Student: The target is a DUF6538 domain-containing protein from Vibrio: MYLFKHPSSVYYTRVNFPSSLQKKGYPTEKRISLLTKERKLAIIRNLEMTAHLKGLFIDLLKDPDMDFYTCSTSIVVVN

The starting antibody Fv, with its heavy (HC) and light (LC) chains each numbered sequentially, is: VH: QVQLQESGPGLVKPSETLSLTCTVSGGSISFSDAEWTWIRQSPGKGLEWIGHILGEGVTYYNPSLKSRLTISIDTSKTQFSLKLSSVTAADTAIYYCVRIDSNTFAMIWGQGTMVTVSS VL: DIQMTQSPSSLSASVGDRVTITCQASQDIDDDLNWYQQKPGKAPKLLIYDATSLETGVPSRFSGSGSGTDFTFTISSLQPEDIATYFCQHTYGDTSAFGGGTKVEIK

In silico complex, binder last:
Amino acid sequence: MYLFKHPSSVYYTRVNFPSSLQKKGYPTEKRISLLTKERKLAIIRNLEMTAHLKGLFIDLLKDPDMDFYTCSTSIVVVN
Amino acid sequence: QVQLQESGPGLVKPSETLSLTCTVSGGSISFSDAEWTWIRQSPGKGLEWIGHILGEGVTYYNPSLKSRLTISIDTSKTQFSLKLSSVTAADTAIYYCVRIDSNTFAMIWGQGTMVTVSS
Amino acid sequence: DIQMTQSPSSLSASVGDRVTITCQASQDIDDDLNWYQQKPGKAPKLLIYDATSLETGVPSRFSGSGSGTDFTFTISSLQPEDIATYFCQHTYGDTSAFGGGTKVEIK
Repeated sequence: MYLFKHPSSVYYTRVNFPSSLQKKGYPTEKRISLLTKERKLAIIRNLEMTAHLKGLFIDLLKDPDMDFYTCSTSIVVVN
Repeated sequence: QVQLQESGPGLVKPSETLSLTCTVSGGSISFSDAEWTWIRQSPGKGLEWIGHILGEGVTYYNPSLKSRLTISIDTSKTQFSLKLSSVTAADTAIYYCVRIDSNTFAMIWGQGTMVTVSS
Repeated sequence: DIQMTQSPSSLSASVGDRVTITCQASQDIDDDLNWYQQKPGKAPKLLIYDATSLETGVPSRFSGSGSGTDFTFTISSLQPEDIATYFCQHTYGDTSAFGGGTKVEIK
């Protein structure tokens, strides 16, 4: 997972799906908004999102009814 | 391919609220896959960034307009909107809505709508 | 508010010339600066983001440099299809603003 800045200066996490999930029809990558233009907060949220997504990938491989797109933003605090 | 169309009154009286809607059409629309922006252009001030909204509802406003400005998304109508209260002649401009893709950075602009503030 | 001063407002140059356009921010904006090309009757096109990063598909004759307050956009060898107006835009902090634009013509 990589922190990057959109041309709007909003920070995003780039997530790369494992090949096992790509075989289930997930894309090669997804960009998830960290909902902030503040770099220090973005770094913190990126660490939290990375930890969440590592757990989520394990769960997605175990549960065929689970969908990444309904869970991917659950740890990002919306103001 | 996604398309944007601005709509709203072309004439607004001073001190009233300018209300514009950007209708998003074409293909499957996901507001979380882009950043949704209002920009205006006038002969005196050129291009002016008004603000933008992320699909999750987080907003960023031009500080000079912030006290009078609301940008919002209505996912059920596939629209996002602009409300600018207490308008003056200085708010006369062509107003554009703009979609900026979160993955490719591609920009899609509406055709623009002229708004005149006059008695 | 952060003001963007773009210069020159217009220029004429010959095909093959090096063209330089500048933007100055009224305060330090790090690298949060974009460059756009707008051809007549068309929407602006993003060329460069984060001061120096070339957008996908943009020719390598376009480049950007600078950080902080002083930014430069360069066309290394002007081509006929580069007739356009060029804008800088800062995206620093919770706001954004455009420069006044530079109209580029061929002599």

Tutor: The structures are all computed, as is every verdict on whether binding rises, falls or holds; nothing is measured.

Student: Does the HC M107→L variant hold on to the target more tightly?

Tutor: Seemingly not; its predicted grip stays similar. Neither methionine nor leucine keeps steady contact from this CDR-H3 position, and their similar size and hydrophobicity may make them interchangeable. LC D32 gains a hydrogen bond to target S9, but the starting design remains the reference.

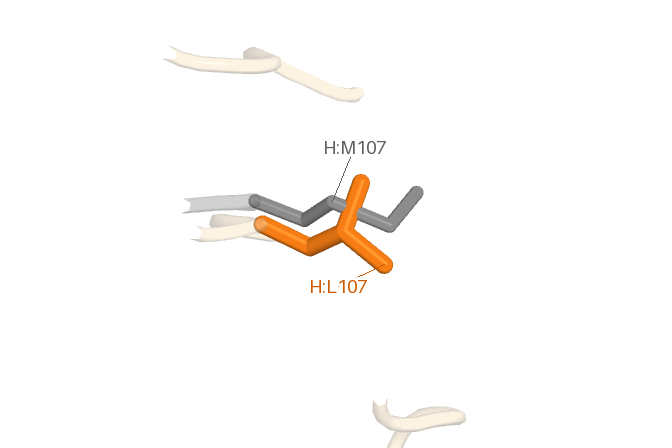
HC M107→L, with no target residue close enough to draw; close-ups show old side chains in gray, new ones in orange and target residues in blue. In every panel, a dashed line is a polar contact in that particular model; the text counts only contacts that most of the models share.

Student: Would HC V58→I with LC T91→D outcompete the reference?

Tutor: No, it is predicted to lose. HC V58 rests against target L35, while LC T91 in CDR-L3 touches target S8 and hydrogen-bonds to S9 and the P7 backbone. The variant has no reliable docking arrangement. A charge might disrupt that polar network, but either replacement could be responsible.

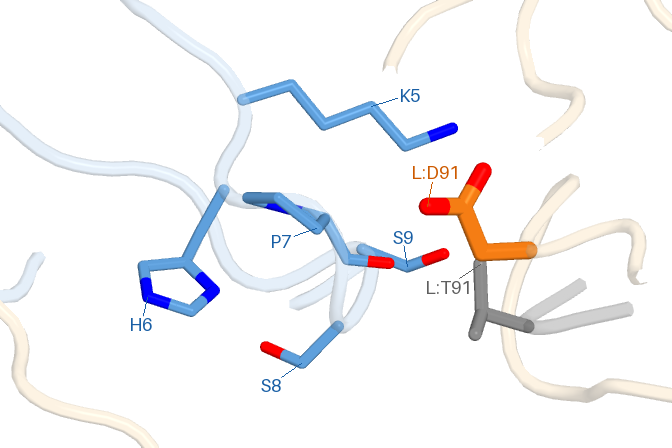
LC T91→D beside target K5, H6, P7, S8 and S9.

Student: Is HC I100→P deleterious to binding?

Tutor: No, it is predicted to be advantageous, and becomes the reference. Proline lies against target H6 as isoleucine did, but the binder shifts. HC H52 now touches and hydrogen-bonds to target K37, and the HC T104 backbone bonds to target R31. HC E56 and V58 leave target L35, and HC E35 leaves target H6. Proline's restricted backbone may hold CDR-H3 in a more suitable shape.

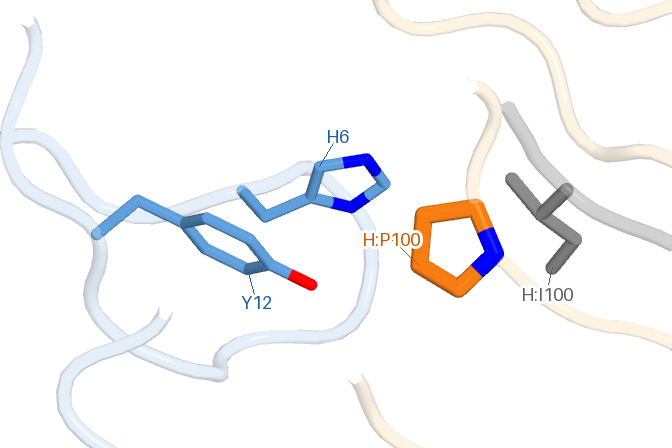
HC I100→P near target H6 and Y12.

Student: What happens with HC A34→P and LC D94→S together?

Tutor: Predicted binding deteriorates. HC A34 in CDR-H1 only grazes target Y12, S33 and L35, and LC D94 makes a backbone hydrogen bond with target K37. The pair leaves the docking uncertain. Proline could distort CDR-H1, though this step cannot separate the replacements.

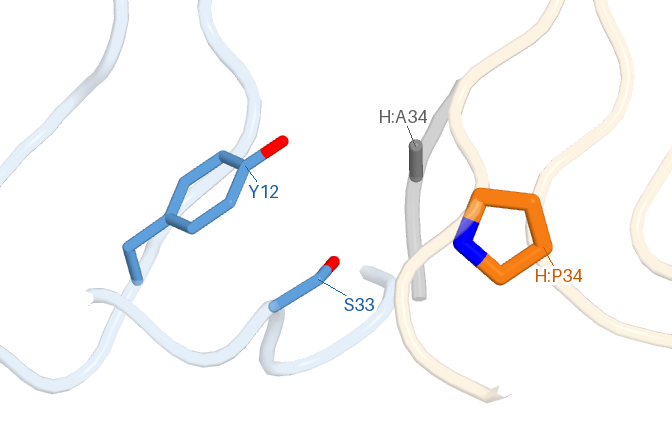
HC A34→P near target Y12 and S33.

Student: Does LC D32→Y give a tighter hold?

Tutor: Seemingly not; the modelled grip loosens. This CDR-L1 aspartate forms a salt bridge with target K5, and with tyrosine no dependable pose emerges. A neutral ring cannot supply that charge pairing, which may explain the loss.

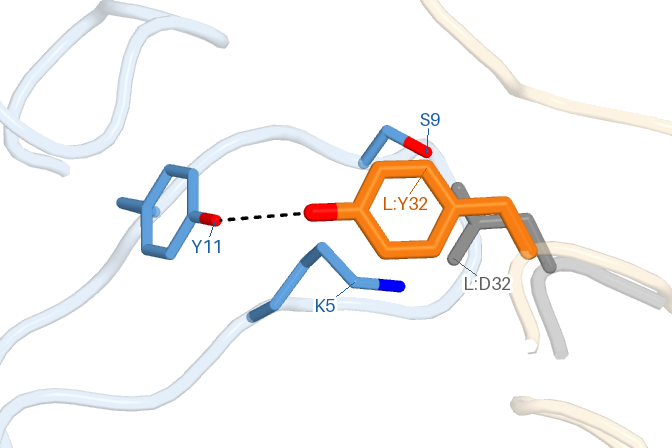
LC D32→Y near target K5, S9 and Y11.

Student: Would HC L54→D outcompete the reference?

Tutor: No, it would be expected to lose. From CDR-H2, leucine nestles against target V10, L35 and T36, whereas the aspartate variant cannot be placed with confidence. A carboxylate is probably a poor partner for this largely hydrophobic patch.

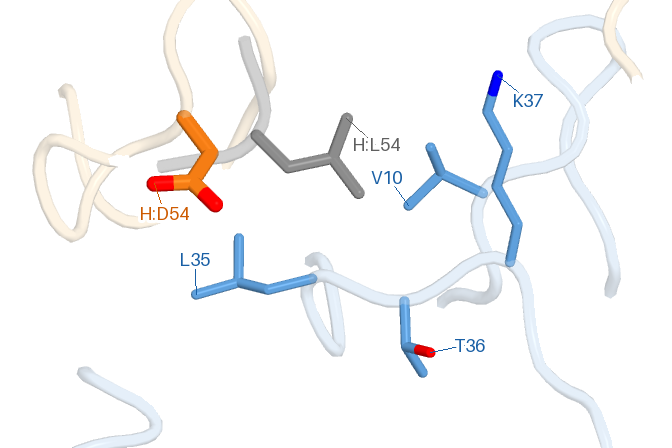
HC L54→D beside target V10, L35, T36 and K37.

Student: Is LC D94→N deleterious?

Tutor: No, it is predicted to be neutral, so the reference stands. Both residues make the backbone hydrogen bond with target K37, suggesting that the negative charge is dispensable despite the nearby lysine.

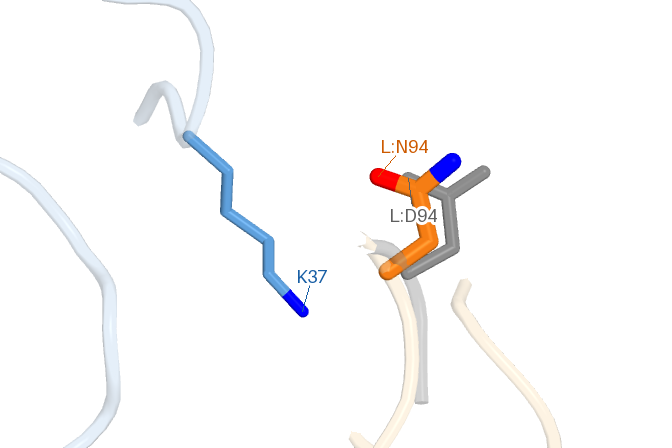
LC D94→N beside target K37.

Student: What happens when the binder carries HC S102→W?

Tutor: Binding probably deteriorates, by the predictions. Serine in CDR-H3 just brushes target R31. The tryptophan variant makes a backbone hydrogen bond there and adds a salt bridge from LC D31 to target K5. However, HC H52 and LC D94 both release target K37, so accommodating the bulk may cost more than it gains.

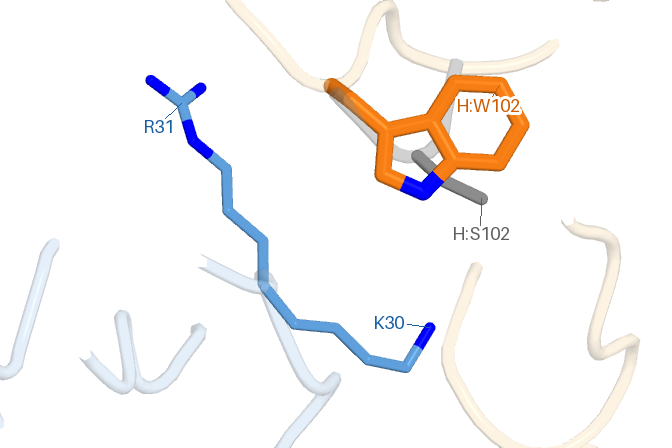
HC S102→W near target K30 and R31.

Student: Does the HC T104→W variant hold on more tightly?

Tutor: Apparently not; its computed grip loosens. The backbone bond to target R31 survives, but the binder moves. HC E35 gains packing against target S8 and Y12, and HC P100 against Y12. Meanwhile LC Y49 loses target P7, and LC T91 loses its bond to P7 and its packing against S8. The large ring may pull the light chain off that loop.

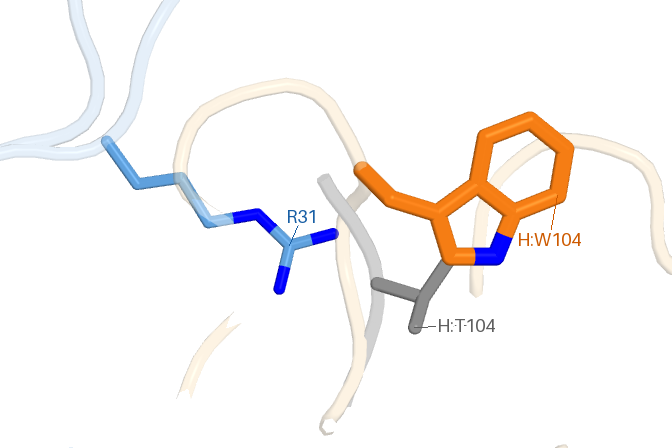
HC T104→W beside target R31.

Student: Would HC L54→W beat the reference?

Tutor: No, it is predicted to lose badly. Leucine's fit against target V10, L35 and T36 gives way to an unresolved docking. Since aspartate also fared worse, the site appears to need the right size as well as hydrophobicity.

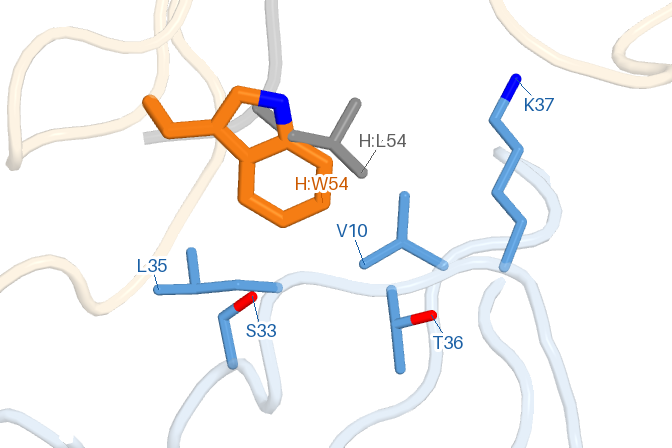
HC L54→W near target V10, S33, L35, T36 and K37.

Student: Is LC Y49→W deleterious?

Tutor: Yes, severely so in the predictions. This framework tyrosine leans on target P7, a typical pairing of an aromatic ring with proline. Tryptophan yields no trustworthy pose, perhaps because its larger ring does not fit.

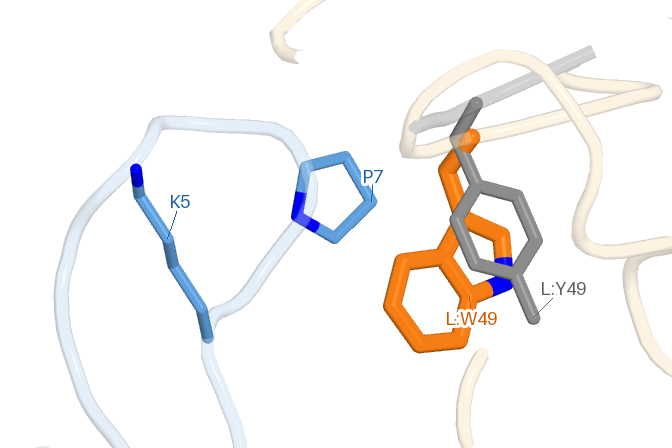
LC Y49→W near target K5 and P7.

Student: What happens with HC S102→L plus LC N34→Y?

Tutor: Binding is expected to deteriorate. HC L102 contacts target Y12, where serine only skimmed R31. In CDR-L1, tyrosine presses against target P7 but gives up asparagine's hydrogen bond to its backbone. HC E35 and M107 gain packing, while LC Y49 loses target P7 and LC T91 its packing against S8. That loop may be seated less well, though neither replacement can be blamed alone.

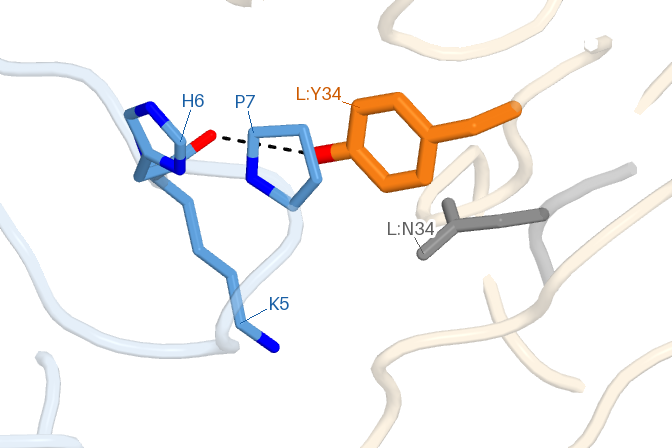
LC N34→Y beside target K5, H6 and P7.

Student: Does HC E35→N tighten the hold?

Tutor: Seemingly not; the predicted grip loosens drastically. This CDR-H1 glutamate hydrogen-bonds to target S8 and Y12 and lies against V10. With asparagine, no convincing complex emerges. Shorter and uncharged, it probably cannot bridge those hydroxyl groups.

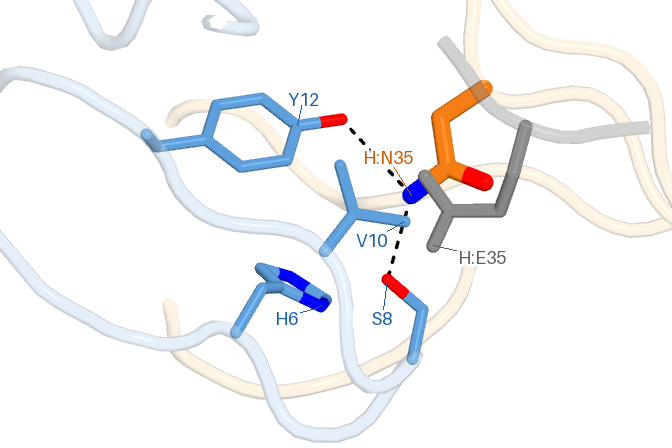
HC E35→N among target H6, S8, V10 and Y12.

Student: Would HC M107→H outcompete the reference?

Tutor: No, it would be expected to lose by a wide margin. Methionine now grazes target H6, and histidine leaves the pose in doubt. So faint a contact hardly explains the result. Since leucine was tolerated earlier, the position may need a nonpolar chain to support CDR-H3.

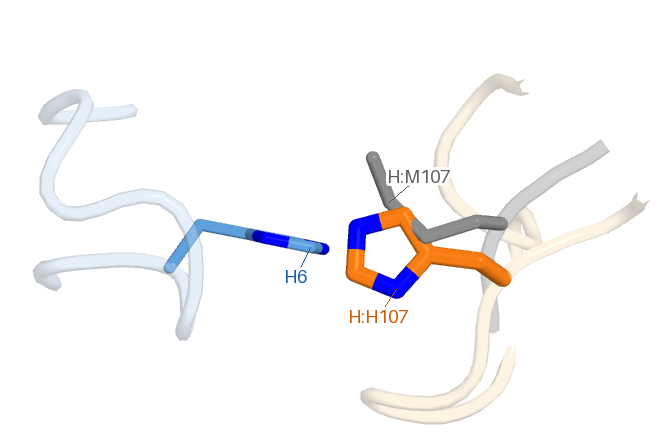
HC M107→H near target H6.

Student: Is HC A34→S deleterious?

Tutor: No, the predictions find it advantageous, and it joins the reference. Serine, like alanine, only brushes target Y12, S33 and L35. Elsewhere, HC S102 gains a backbone hydrogen bond with target R31, while HC F105 stops touching that residue. The benefit may be indirect; the contacts do not clearly account for it.

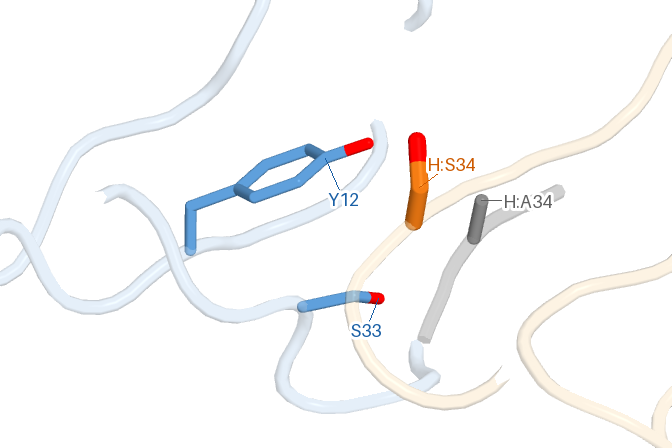
HC A34→S near target Y12 and S33.

Student: What happens with HC F105→L?

Tutor: Modelled binding deteriorates. Both side chains reach target F4 and P7 from CDR-H3. LC L46 gains contact with target P7 and LC G93 a backbone bond with K37, but HC H52 and Y60 lose their packing against K37, and HC S102 its bond to target R31. The broader aromatic ring may seat the binder better.

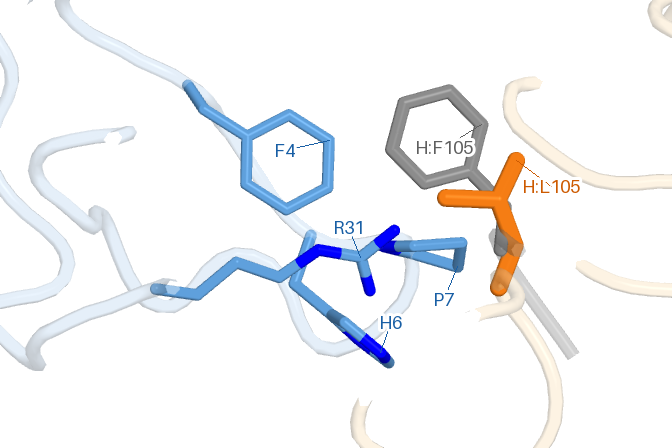
HC F105→L near target F4, H6, P7 and R31.

Student: Does HC D33→E with LC D50→Y hold on more tightly?

Tutor: Seemingly yes; the predicted grip strengthens, and both are carried into the reference. In CDR-H1, glutamate keeps aspartate's salt bridge to target K30, its contact with I32 and its backbone pairing with S33. It no longer packs against K30, but the longer side chain reaches a hydrogen bond with target T73.

In CDR-L2, aspartate had no lasting contact, whereas tyrosine hydrogen-bonds to the backbone of target K5 and H6 and lies against K5 and P7. LC T91 also gains packing against target P7. Both replacements look useful, but their contributions cannot be separated.

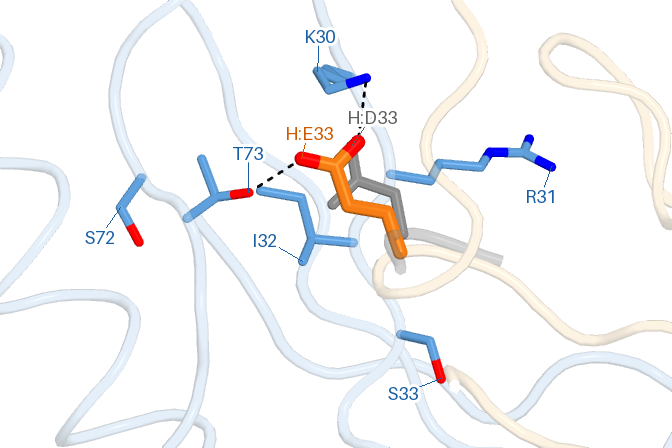
HC D33→E near target K30, R31, I32, S33 and T73.

Student: Would HC L54→F outcompete the reference?

Tutor: No, it is predicted to lose heavily. Phenylalanine keeps leucine's contact with target L35 but misses V10, and HC H52 and Y60 let go of target K37. New contacts from LC D32, Y50 and T91 apparently do not compensate. As with tryptophan, a ring seems the wrong shape here.

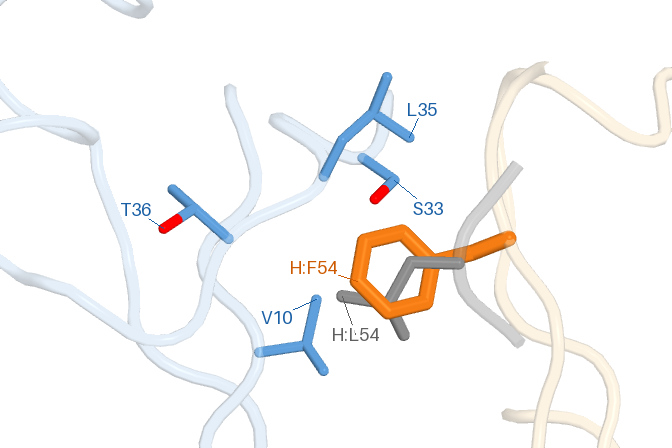
HC L54→F near target V10, S33, L35 and T36.

Student: Which design comes out best overall?

Tutor: The one carrying HC D33→E, A34→S and I100→P with LC D50→Y. It is predicted to bind far better than the start, with a confidently modelled interface: VH: QVQLQESGPGLVKPSETLSLTCTVSGGSISFSESEWTWIRQSPGKGLEWIGHILGEGVTYYNPSLKSRLTISIDTSKTQFSLKLSSVTAADTAIYYCVRPDSNTFAMIWGQGTMVTVSS VL: DIQMTQSPSSLSASVGDRVTITCQASQDIDDDLNWYQQKPGKAPKLLIYYATSLETGVPSRFSGSGSGTDFTFTISSLQPEDIATYFCQHTYGDTSAFGGGTKVEIK

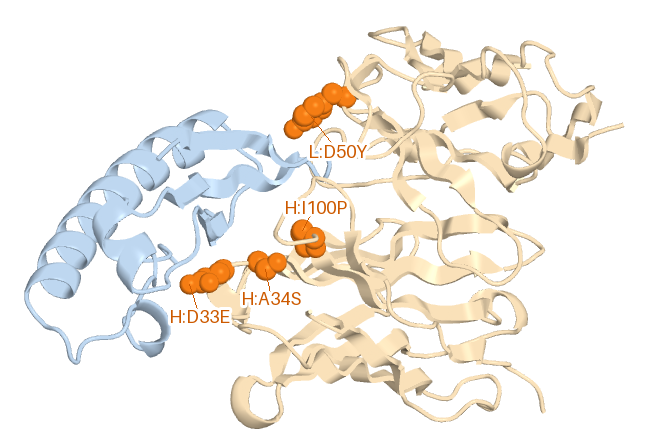
The final complex, with the target in pale blue, the binder in pale orange and the side chains that differ from the start as orange spheres.

Student: What does this target want from a binder?

Tutor: The predictions favor enclosing the target's F4 to S9 stretch with aromatic rings at HC F105, LC Y49 and LC Y50, backed by hydrogen bonds from compact, neutral LC N34 and T91. They favor acids at LC 32 for target K5 and HC 33 for target K30, and glutamate at HC 35 to span target S8 and Y12.

Leucine at HC 54 suits target V10 and L35, while HC H52 and Y60 hold target K37. Behind these contacts, the preferences are proline at HC 100, serine at HC 34 and a nonpolar chain at HC 107. LC 94 accepts aspartate or asparagine.

The predictions argue against charge or rings at HC 54, tryptophan at HC 102, HC 104 or LC 49, histidine at HC 107, and shrinking HC E35 or F105. They also disfavor trading away the salt bridge at LC D32, or gaining contacts at the expense of those around target P7 and K37.